# A nanobody against RusA, one side chain at a time

The target was the endodeoxyribonuclease RusA from *Leptospirillum ferriphilum*.

Target sequence: MIRFFVAGTPIPKGRPRMTRTGHAYTPQKTRTYESKLAFFGSREMTGKPPLECPLQVDLMVVLPIPESWSRKKKAEALACKILPTGRKDLDNFVKILDGLNGIVWKDDGQICALSARKVYGEIPGLHIVIEEYLS

Starting nanobody, numbered sequentially along the chain: QVQLVESGGGLVQAGGTLKLSCAASGSISSLFRMAWYRQAPGKQRELVASINFDGRTNYADSVKGRFTISKDNAENTLYLRMNSLKPEDTAVYYCKALRLVPYDSYEYWGQGTQVTVSS

Predicted complex (target, then binder):
Amino acid sequence: MIRFFVAGTPIPKGRPRMTRTGHAYTPQKTRTYESKLAFFGSREMTGKPPLECPLQVDLMVVLPIPESWSRKKKAEALACKILPTGRKDLDNFVKILDGLNGIVWKDDGQICALSARKVYGEIPGLHIVIEEYLS
Amino acid sequence: QVQLVESGGGLVQAGGTLKLSCAASGSISSLFRMAWYRQAPGKQRELVASINFDGRTNYADSVKGRFTISKDNAENTLYLRMNSLKPEDTAVYYCKALRLVPYDSYEYWGQGTQVTVSS
């Protein structure tokens, strides 16, 4: 089992954007977050080669509680009675896993089972739990 | 800290049934994953079954259709119902829990319960 936490507000994979000259690019926030993901993933590998087996991957996306919310609403968010339903879609967070290719696993095509959830929390970040998938 | 205590192991004839229990010292409803592992003499510890926070289960091929993992959040207990037991199921069975916390994650293991299947 390989597991780690990436602190800081998780940034989902953004759509490619165009330069004024028509070249596609990935937004800088997405590239920076993928590099952070890669750093923590590499550190957790402790010099071991990327996994080559079929994988089960589980994500928990912890989003910051809006500062404008009342104390009562913030407490409800911490108790998971209010869940994140905004524009940060889980499928776009899943796409940032490409940043672990060649680091934790050879290719994200090895992911045979995947789960993800979004919650509010006081410490924003991304939990990643990786294990061999035993059909 | 979460403490896990397994029970329900013992000696059973092939084809028999056992139900293992794992009592937790705290609420299991907040645990990310709970699982049963087993270790036979001279073998590596292997996953038998797991249950995620959302109720999704995963089974080793060797136990599919024979074993059932479940939990009772009110009783803070994980179960493994083992049907159609085979001598190859003889092992020490361990309860495991995974907790996710800010910045970190923790694994908790029980001490194990012996299951012996005689022919």
């Amino acid at each position: 089992m390989i597991r780690f936490f990436v602190a800081g507000t998780p940034i989902p994979k953004g759509r490619p954007r165009m330069t004024r000259t028509g070249h596609a690019y990935t937004p800088q926030k997405t590239r920076t977050y993928e590099s952070k993901l890669a750093f923590f993933g590499s550190r957790e590998m402790t010099g071991k080669p990327p996994l080559e087996c079929p994988l089960q991957v589980d994500l928990m996306v912890v989003l910051p509680i809006p500062e404008s919310w009342s104390r009562k609403k913030k407490a409800e968010a911490l108790a998971c009675k209010i869940l994140p339903t905004g524009r940060k879609d889980l499928d776009n967070f899943v796409k940032i896993l490409d940043g672990l290719n060649g680091i934790v696993w050879k290719d994200d095509g090895q992911i045979c089972a995947l789960s993800a959830r979004k919650v509010y929390g006081e410490i924003p970040g991304l939990h990643i739990v990786i294990e061999e998938y035993l059909s | 800290q979460v403490q896990l205590v397994e029970s329900g192991g013992g000696l059973v004839q092939a084809g028999g049934t056992l139900k293992l229990s794992c009592a937790a010292s705290g609420s299991i409803s907040s645990l990310f994953r709970m699982a049963w592992y087993r270790q036979a003499p001279g073998k590596q510890r292997e996953l038998v079954a797991s249950i995620n926070f959302d109720g999704r289960t995963n089974y080793a091929d060797s136990v599919k259709g024979r074993f059932t993992i479940s939990k009772d959040n009110a009783e803070n207990t994980l179960y493994l119902r083992m049907n159609s037991l085979k001598p190859e199921d003889t092992a020490v069975y361990y309860c495991k829990a995974l907790r996710l916390v800010p910045y970190d994650s923790y694994e908790y293991w029980g001490q194990g319960t012996q299951v012996t299947v005689s022919s």

Nothing here was measured: all structures and effects on binding were computed predictions.

## CDR1 and CDR2 against the target's strands

The first design carried p.Phe53His in CDR2 and was predicted to bind worse than the starting nanobody. Phe53 had rested against the target's Arg117. With histidine, the complex could not be modelled reliably, so the new contacts were unknown. A smaller, more polar ring may have been a poorer partner for arginine. The starting nanobody remained the working design.

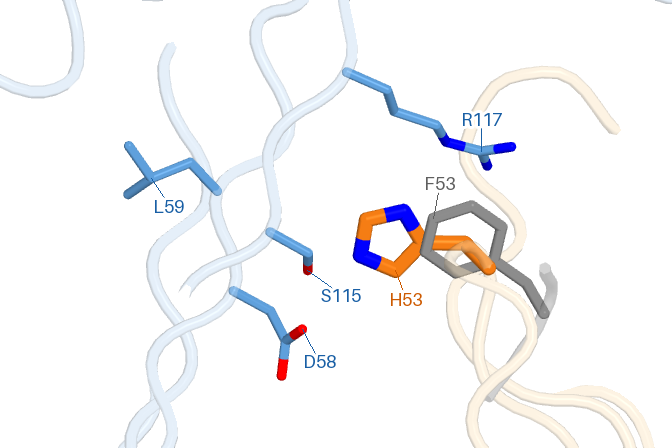
The p.Phe53His change near target Asp58, Leu59, Ser115 and Arg117, with the old side chain gray, the new one orange and the target blue. Only one of the repeated predictions is pictured each time, with dashes for its possible hydrogen bonds; a bond that most other predictions lack is treated as absent in the text.

Next came p.Ser30Phe/p.Tyr59Ile, and predicted affinity increased. Ser30 in CDR1 had made no consistent contact, whereas Phe30 lay against the target's hydrophobic Met60 and Val62. In CDR2, Tyr59 had grazed target Leu134, and Ile59 had no regular partner. The nanobody also shifted, gaining hydrogen bonds from its Phe53 backbone to Arg117 and from its Arg56 to Gln56, while CDR3 gave up some packing against target Arg3 and Ile123. The new hydrophobic contact was a plausible cause, but neither change was tested alone. Both entered the working design.

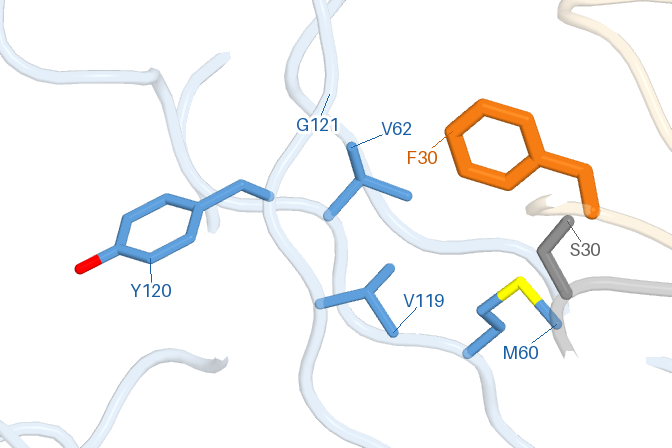
The p.Ser30Phe change near target Met60, Val62 and Val119, with the old binder laid onto the new pose.

Adding p.Phe32Met in CDR1 was predicted to be strongly beneficial. Methionine touched the same target residues as phenylalanine, Asp58 and Val129, but the pose moved again. The binder's Phe30 reached Cys80, its Asn52 hydrogen-bonded to Asp58, and its Phe53 met Ser115. The backbone bond to Arg117 was lost, as were CDR3 contacts with target Phe5 and Phe40. A flexible chain in place of a rigid ring perhaps let the neighboring loops settle more favorably. Met32 was carried forward.

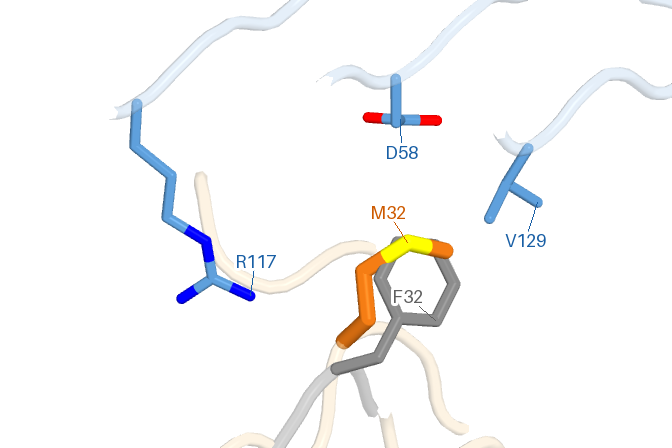
The p.Phe32Met change with target Asp58, Arg117 and Val129.

## The tip of CDR3

With p.Tyr103Lys, predicted affinity decreased sharply. Tyr103 had covered a hydrophobic patch formed by target Phe5, Ala7 and Ile123, and lysine made no lasting contact. Burying a charge on such a surface is costly, which probably kept it away. In CDR2, Asp54 and Arg56 also lost their hydrogen bonds to target Ser115. The working design kept tyrosine.

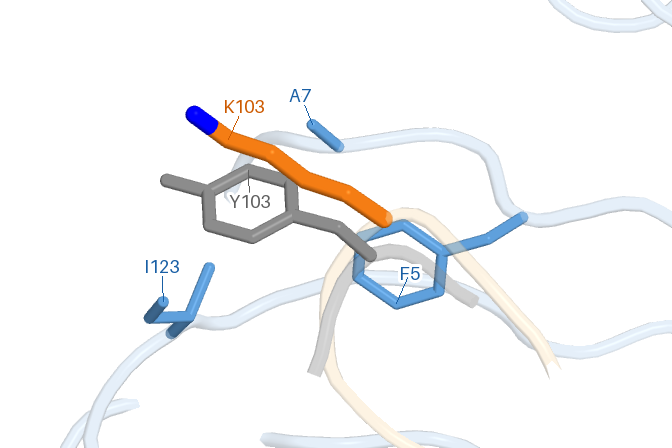
The p.Tyr103Lys change with target Phe5, Ala7 and Ile123.

One residue earlier, p.Pro102Gly was predicted to be deleterious. Proline had leaned on target Ile123, while glycine only skimmed Phe5, Ile123 and His127. Elsewhere, the binder's Met32 traded Asp58 and Val129 for Met60, Phe30 left Met60, and Asn52 gained contacts with Asp58 and Ser115. Glycine removes both the nonpolar ring and its restraint on the backbone, and either loss could have mattered. Proline stayed.

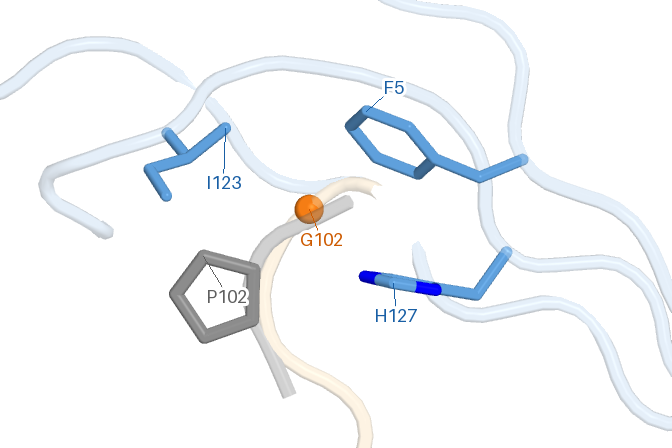
The p.Pro102Gly change with target Phe5, Ile123 and His127.

The design with p.Tyr103Ile was predicted to bind much worse. Isoleucine held on to target Ile123 but missed Phe5 and Ala7. The binder's Asp54 and Arg56 again lost their bonds to Ser115, and Phe30 came off Met60. Being hydrophobic was apparently not enough, as this short, branched side chain could not span the patch. It was not kept.

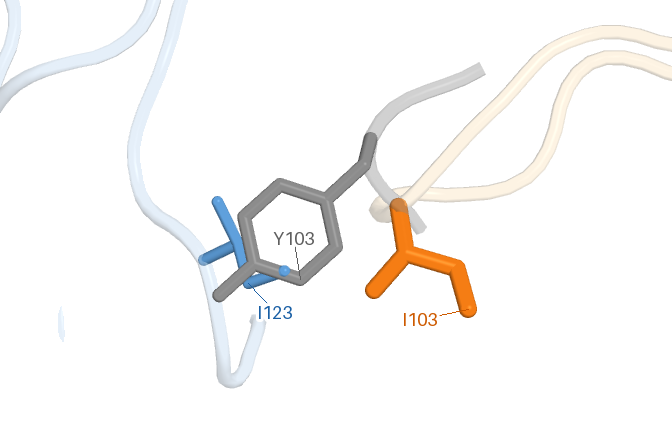
The p.Tyr103Ile change beside target Ile123, with the old binder laid onto the new pose.

## CDR2 and the flanks of CDR3

In CDR2, p.Ser50Val brought a large decrease in predicted affinity. Serine had only brushed target Gln56, and valine had no consistent partner. Although framework Leu47 gained contact with Leu134, the binder lost its Met32 contact with Val129 and the hydrogen bonds from Asp54 to Ser115 and Arg56 to Gln56. The extra bulk may have disturbed neighboring residues, though the slight original contact did not explain so large an effect. Serine was retained.

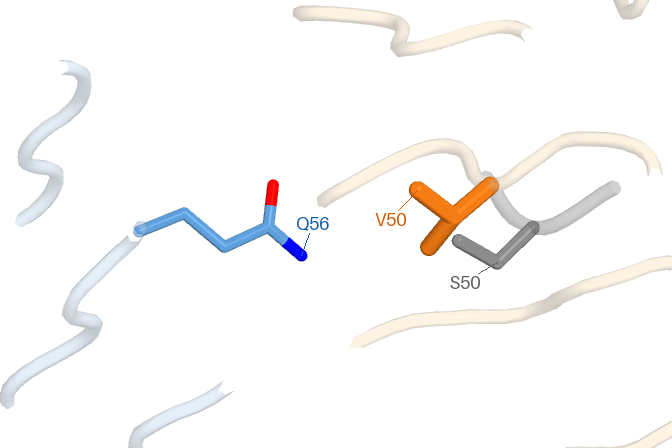
The p.Ser50Val change near target Gln56.

Near the start of CDR3, p.Leu98Phe was predicted to be strongly deleterious. Leucine had nestled among target Met1, Arg3 and Val129. The phenylalanine design yielded no trustworthy arrangement of the two proteins, so crowding by the larger ring could only be a guess. The working design was unchanged.

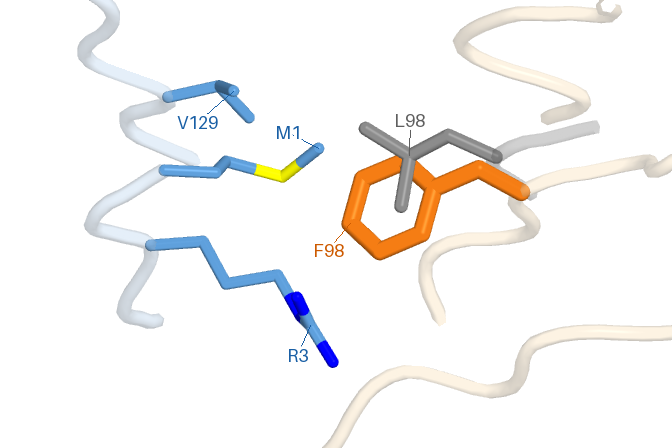
The p.Leu98Phe change with target Met1, Arg3 and Val129.

For the pair p.Asn58Val/p.Ile59Glu, predicted affinity fell steeply. The binder's Asn58 had hydrogen-bonded to the target's C-terminal backbone at Glu132, Leu134 and Ser135, and had lain against Tyr133 and Leu134. Valine, which has no polar group, kept only the Leu134 contact. Glu59 lost isoleucine's faint touch on that tail, and framework Lys64 moved its backbone bond from Leu134 to Ser135. Losing the amide was a likely cause, but the added charge could also have contributed. Both changes were dropped.

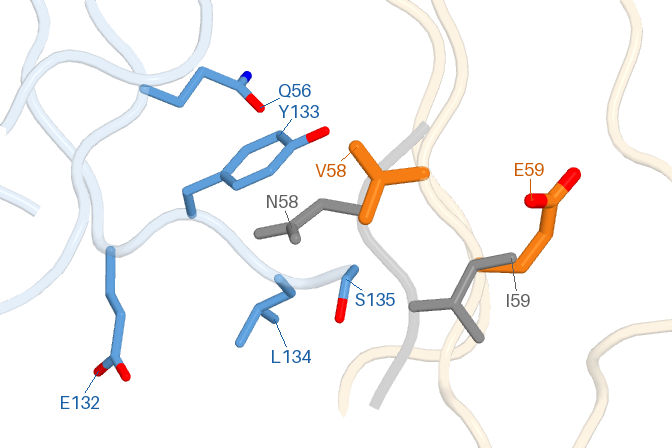
The p.Asn58Val/p.Ile59Glu changes near target Gln56, Glu132, Tyr133, Leu134 and Ser135.

The nanobody with p.Arg56Val was predicted to bind better. Arginine had formed a salt bridge with target Asp58, hydrogen-bonded to Gln56 and Ser115, and touched Ala113 and Tyr133. Valine made only glancing contacts there. However, the binder's Asn52 now bonded to Ser115 and pressed against Asp58, and Met32 reached Leu59, while Phe30 let go of Met60 and Leu98 of Met1. Arginine's bonds may not have repaid the cost of immobilizing it and stripping away its water, especially with Asn52 able to step in. Val56 joined the working design.

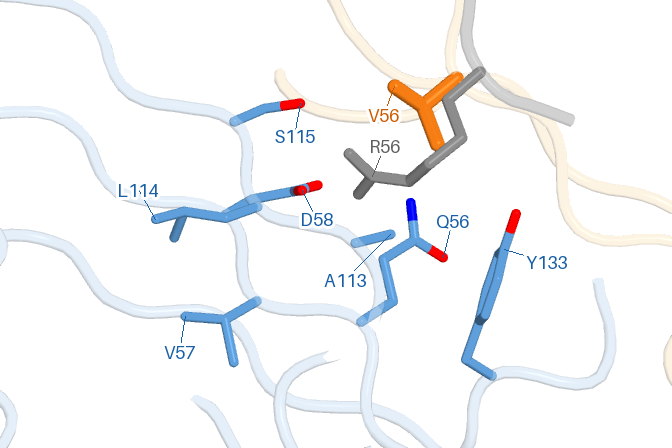
The p.Arg56Val change with target Gln56, Asp58, Ala113, Ser115 and Tyr133.

Back in CDR3, p.Asp104Ile decreased predicted affinity greatly. Aspartate had lightly touched target Phe5 and His127, isoleucine just His127, and the binder's Met32 lost Leu59. These small differences did not account for the result. Aspartate may have supported the loop's shape or suited an exposed position, and it was kept.

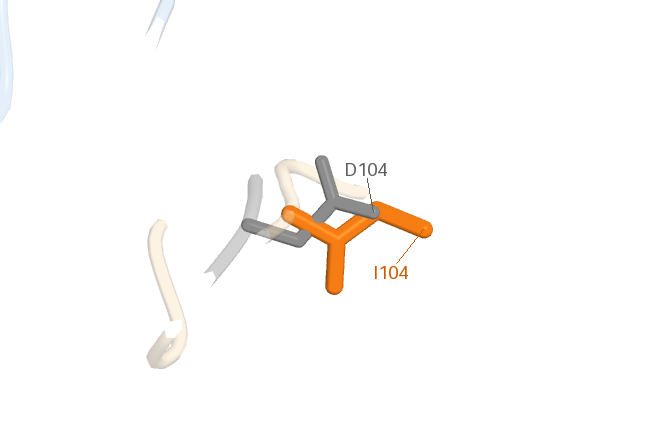
The p.Asp104Ile change, with no target residue close enough to be drawn.

A design carrying p.Asn58Tyr was predicted to bind far worse. Asparagine had been hydrogen-bonding to target Gln56 as well as the tail's backbone, whereas tyrosine merely rested on Leu134. The binder's Lys64 also lost its bonds to Leu134 and Ser135, and Asp54 its salt bridge with Arg117. As with valine, the result suggested that nonpolar contact could not replace a compact amide that both donates and accepts hydrogen bonds. Asn58 remained.

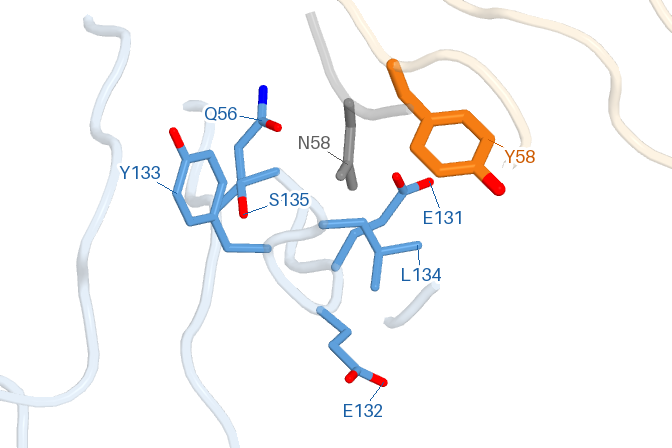
The p.Asn58Tyr change with target Gln56 and the tail from Glu131 to Ser135.

## Charged and nonpolar contacts around the loops

In CDR1, p.Arg33Ser was predicted to be neutral. Arginine had formed salt bridges with target Asp58 and Glu131, and serine reached neither. Charge pairs often gain little over the interactions with water that they replace, which may have been the case here. The working design kept Arg33.

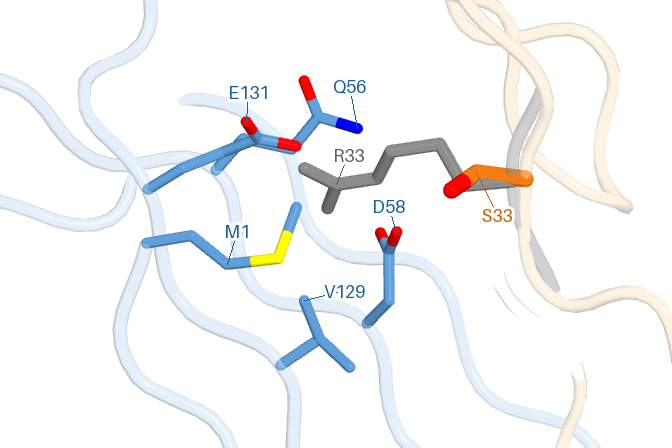
The p.Arg33Ser change near target Asp58, Val129 and Glu131.

Predicted affinity was essentially unchanged by p.Lys96Tyr at the base of CDR3. Lysine had only just reached target Met1, and tyrosine made fuller contact with it. Covering a potentially mobile chain end seemed to offer little, and the change was not adopted.

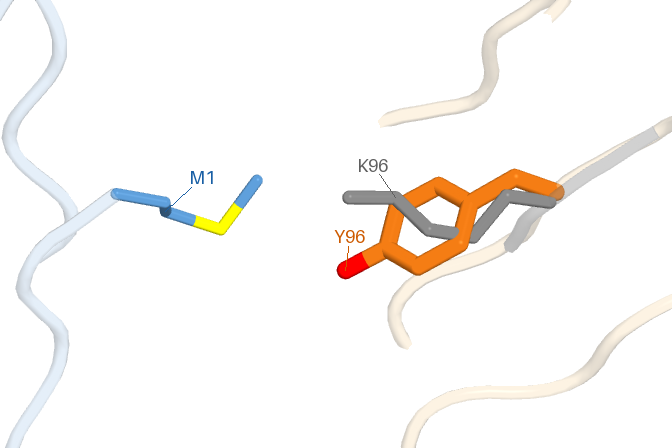
The p.Lys96Tyr change beside target Met1.

The combination p.Ile59Leu/p.Tyr103Met was predicted to bind about as well as the working design. Leu59, like isoleucine, grazed target Leu134 and Ser135. Met103 lost Ala7 but kept both Phe5 and Ile123, which neither lysine nor isoleucine had managed. A long, uncharged side chain therefore appeared able to stand in for the ring, although methionine was not tested alone. Neither change was carried forward.

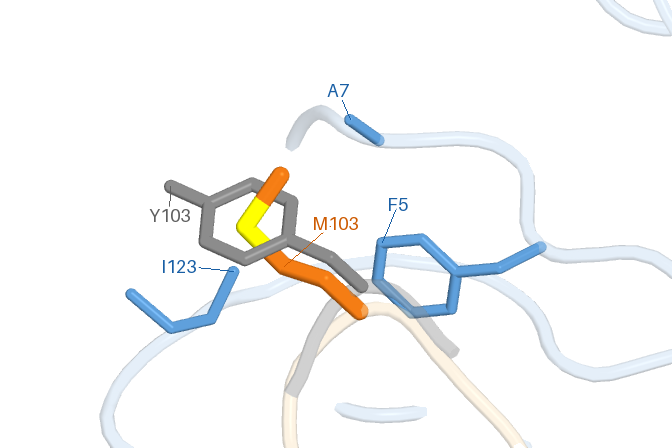
The p.Tyr103Met change with target Phe5, Ala7 and Ile123.

## The whole interface

The best design carried p.Ser30Phe/p.Phe32Met/p.Arg56Val/p.Tyr59Ile. It was predicted to bind far better than the starting nanobody, with a confidently modelled interface.

Its sequence: QVQLVESGGGLVQAGGTLKLSCAASGSISFLMRMAWYRQAPGKQRELVASINFDGVTNIADSVKGRFTISKDNAENTLYLRMNSLKPEDTAVYYCKALRLVPYDSYEYWGQGTQVTVSS

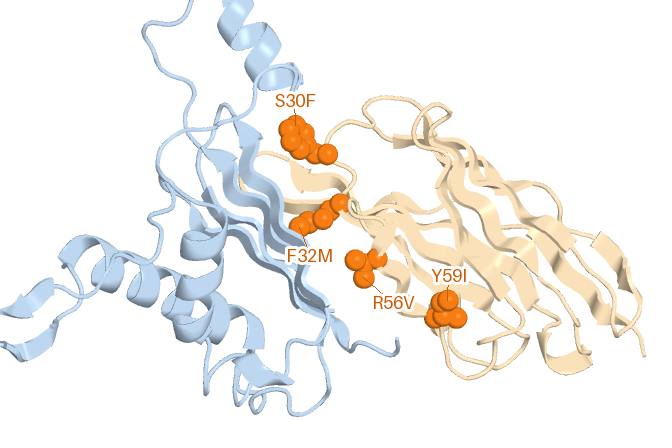
The final complex, with the target pale blue, the binder pale orange and the side chains that differ from the start as orange spheres.

Along the target's strands, the predictions favored flexible methionine at binder position 32, against Asp58, Leu59, Met60 and Val129, and phenylalanine over histidine at 53, beside Arg117. Phe30, which ended up against Cys80 and Val119, was favored only as part of a pair. In CDR3, they favored leucine at 98 against Arg3 and Val129, proline at 102 against Ile123, and an uncharged side chain at 103 long enough to cover both Phe5 and Ile123.

The favored polar contacts came from compact side chains: binder Asn58 gripped the target's tail, while Asn52 and Asp54, neither of them varied, bonded to Ser115. Arginine salt bridges counted for less, since Arg33 was dispensable and valine outperformed Arg56. The predictions argued against replacing Asn58, enlarging Leu98, loosening Pro102, putting a charged or short branched residue at 103, or swapping Ser50 or Asp104 for branched hydrophobic residues, even though those two hardly met the target.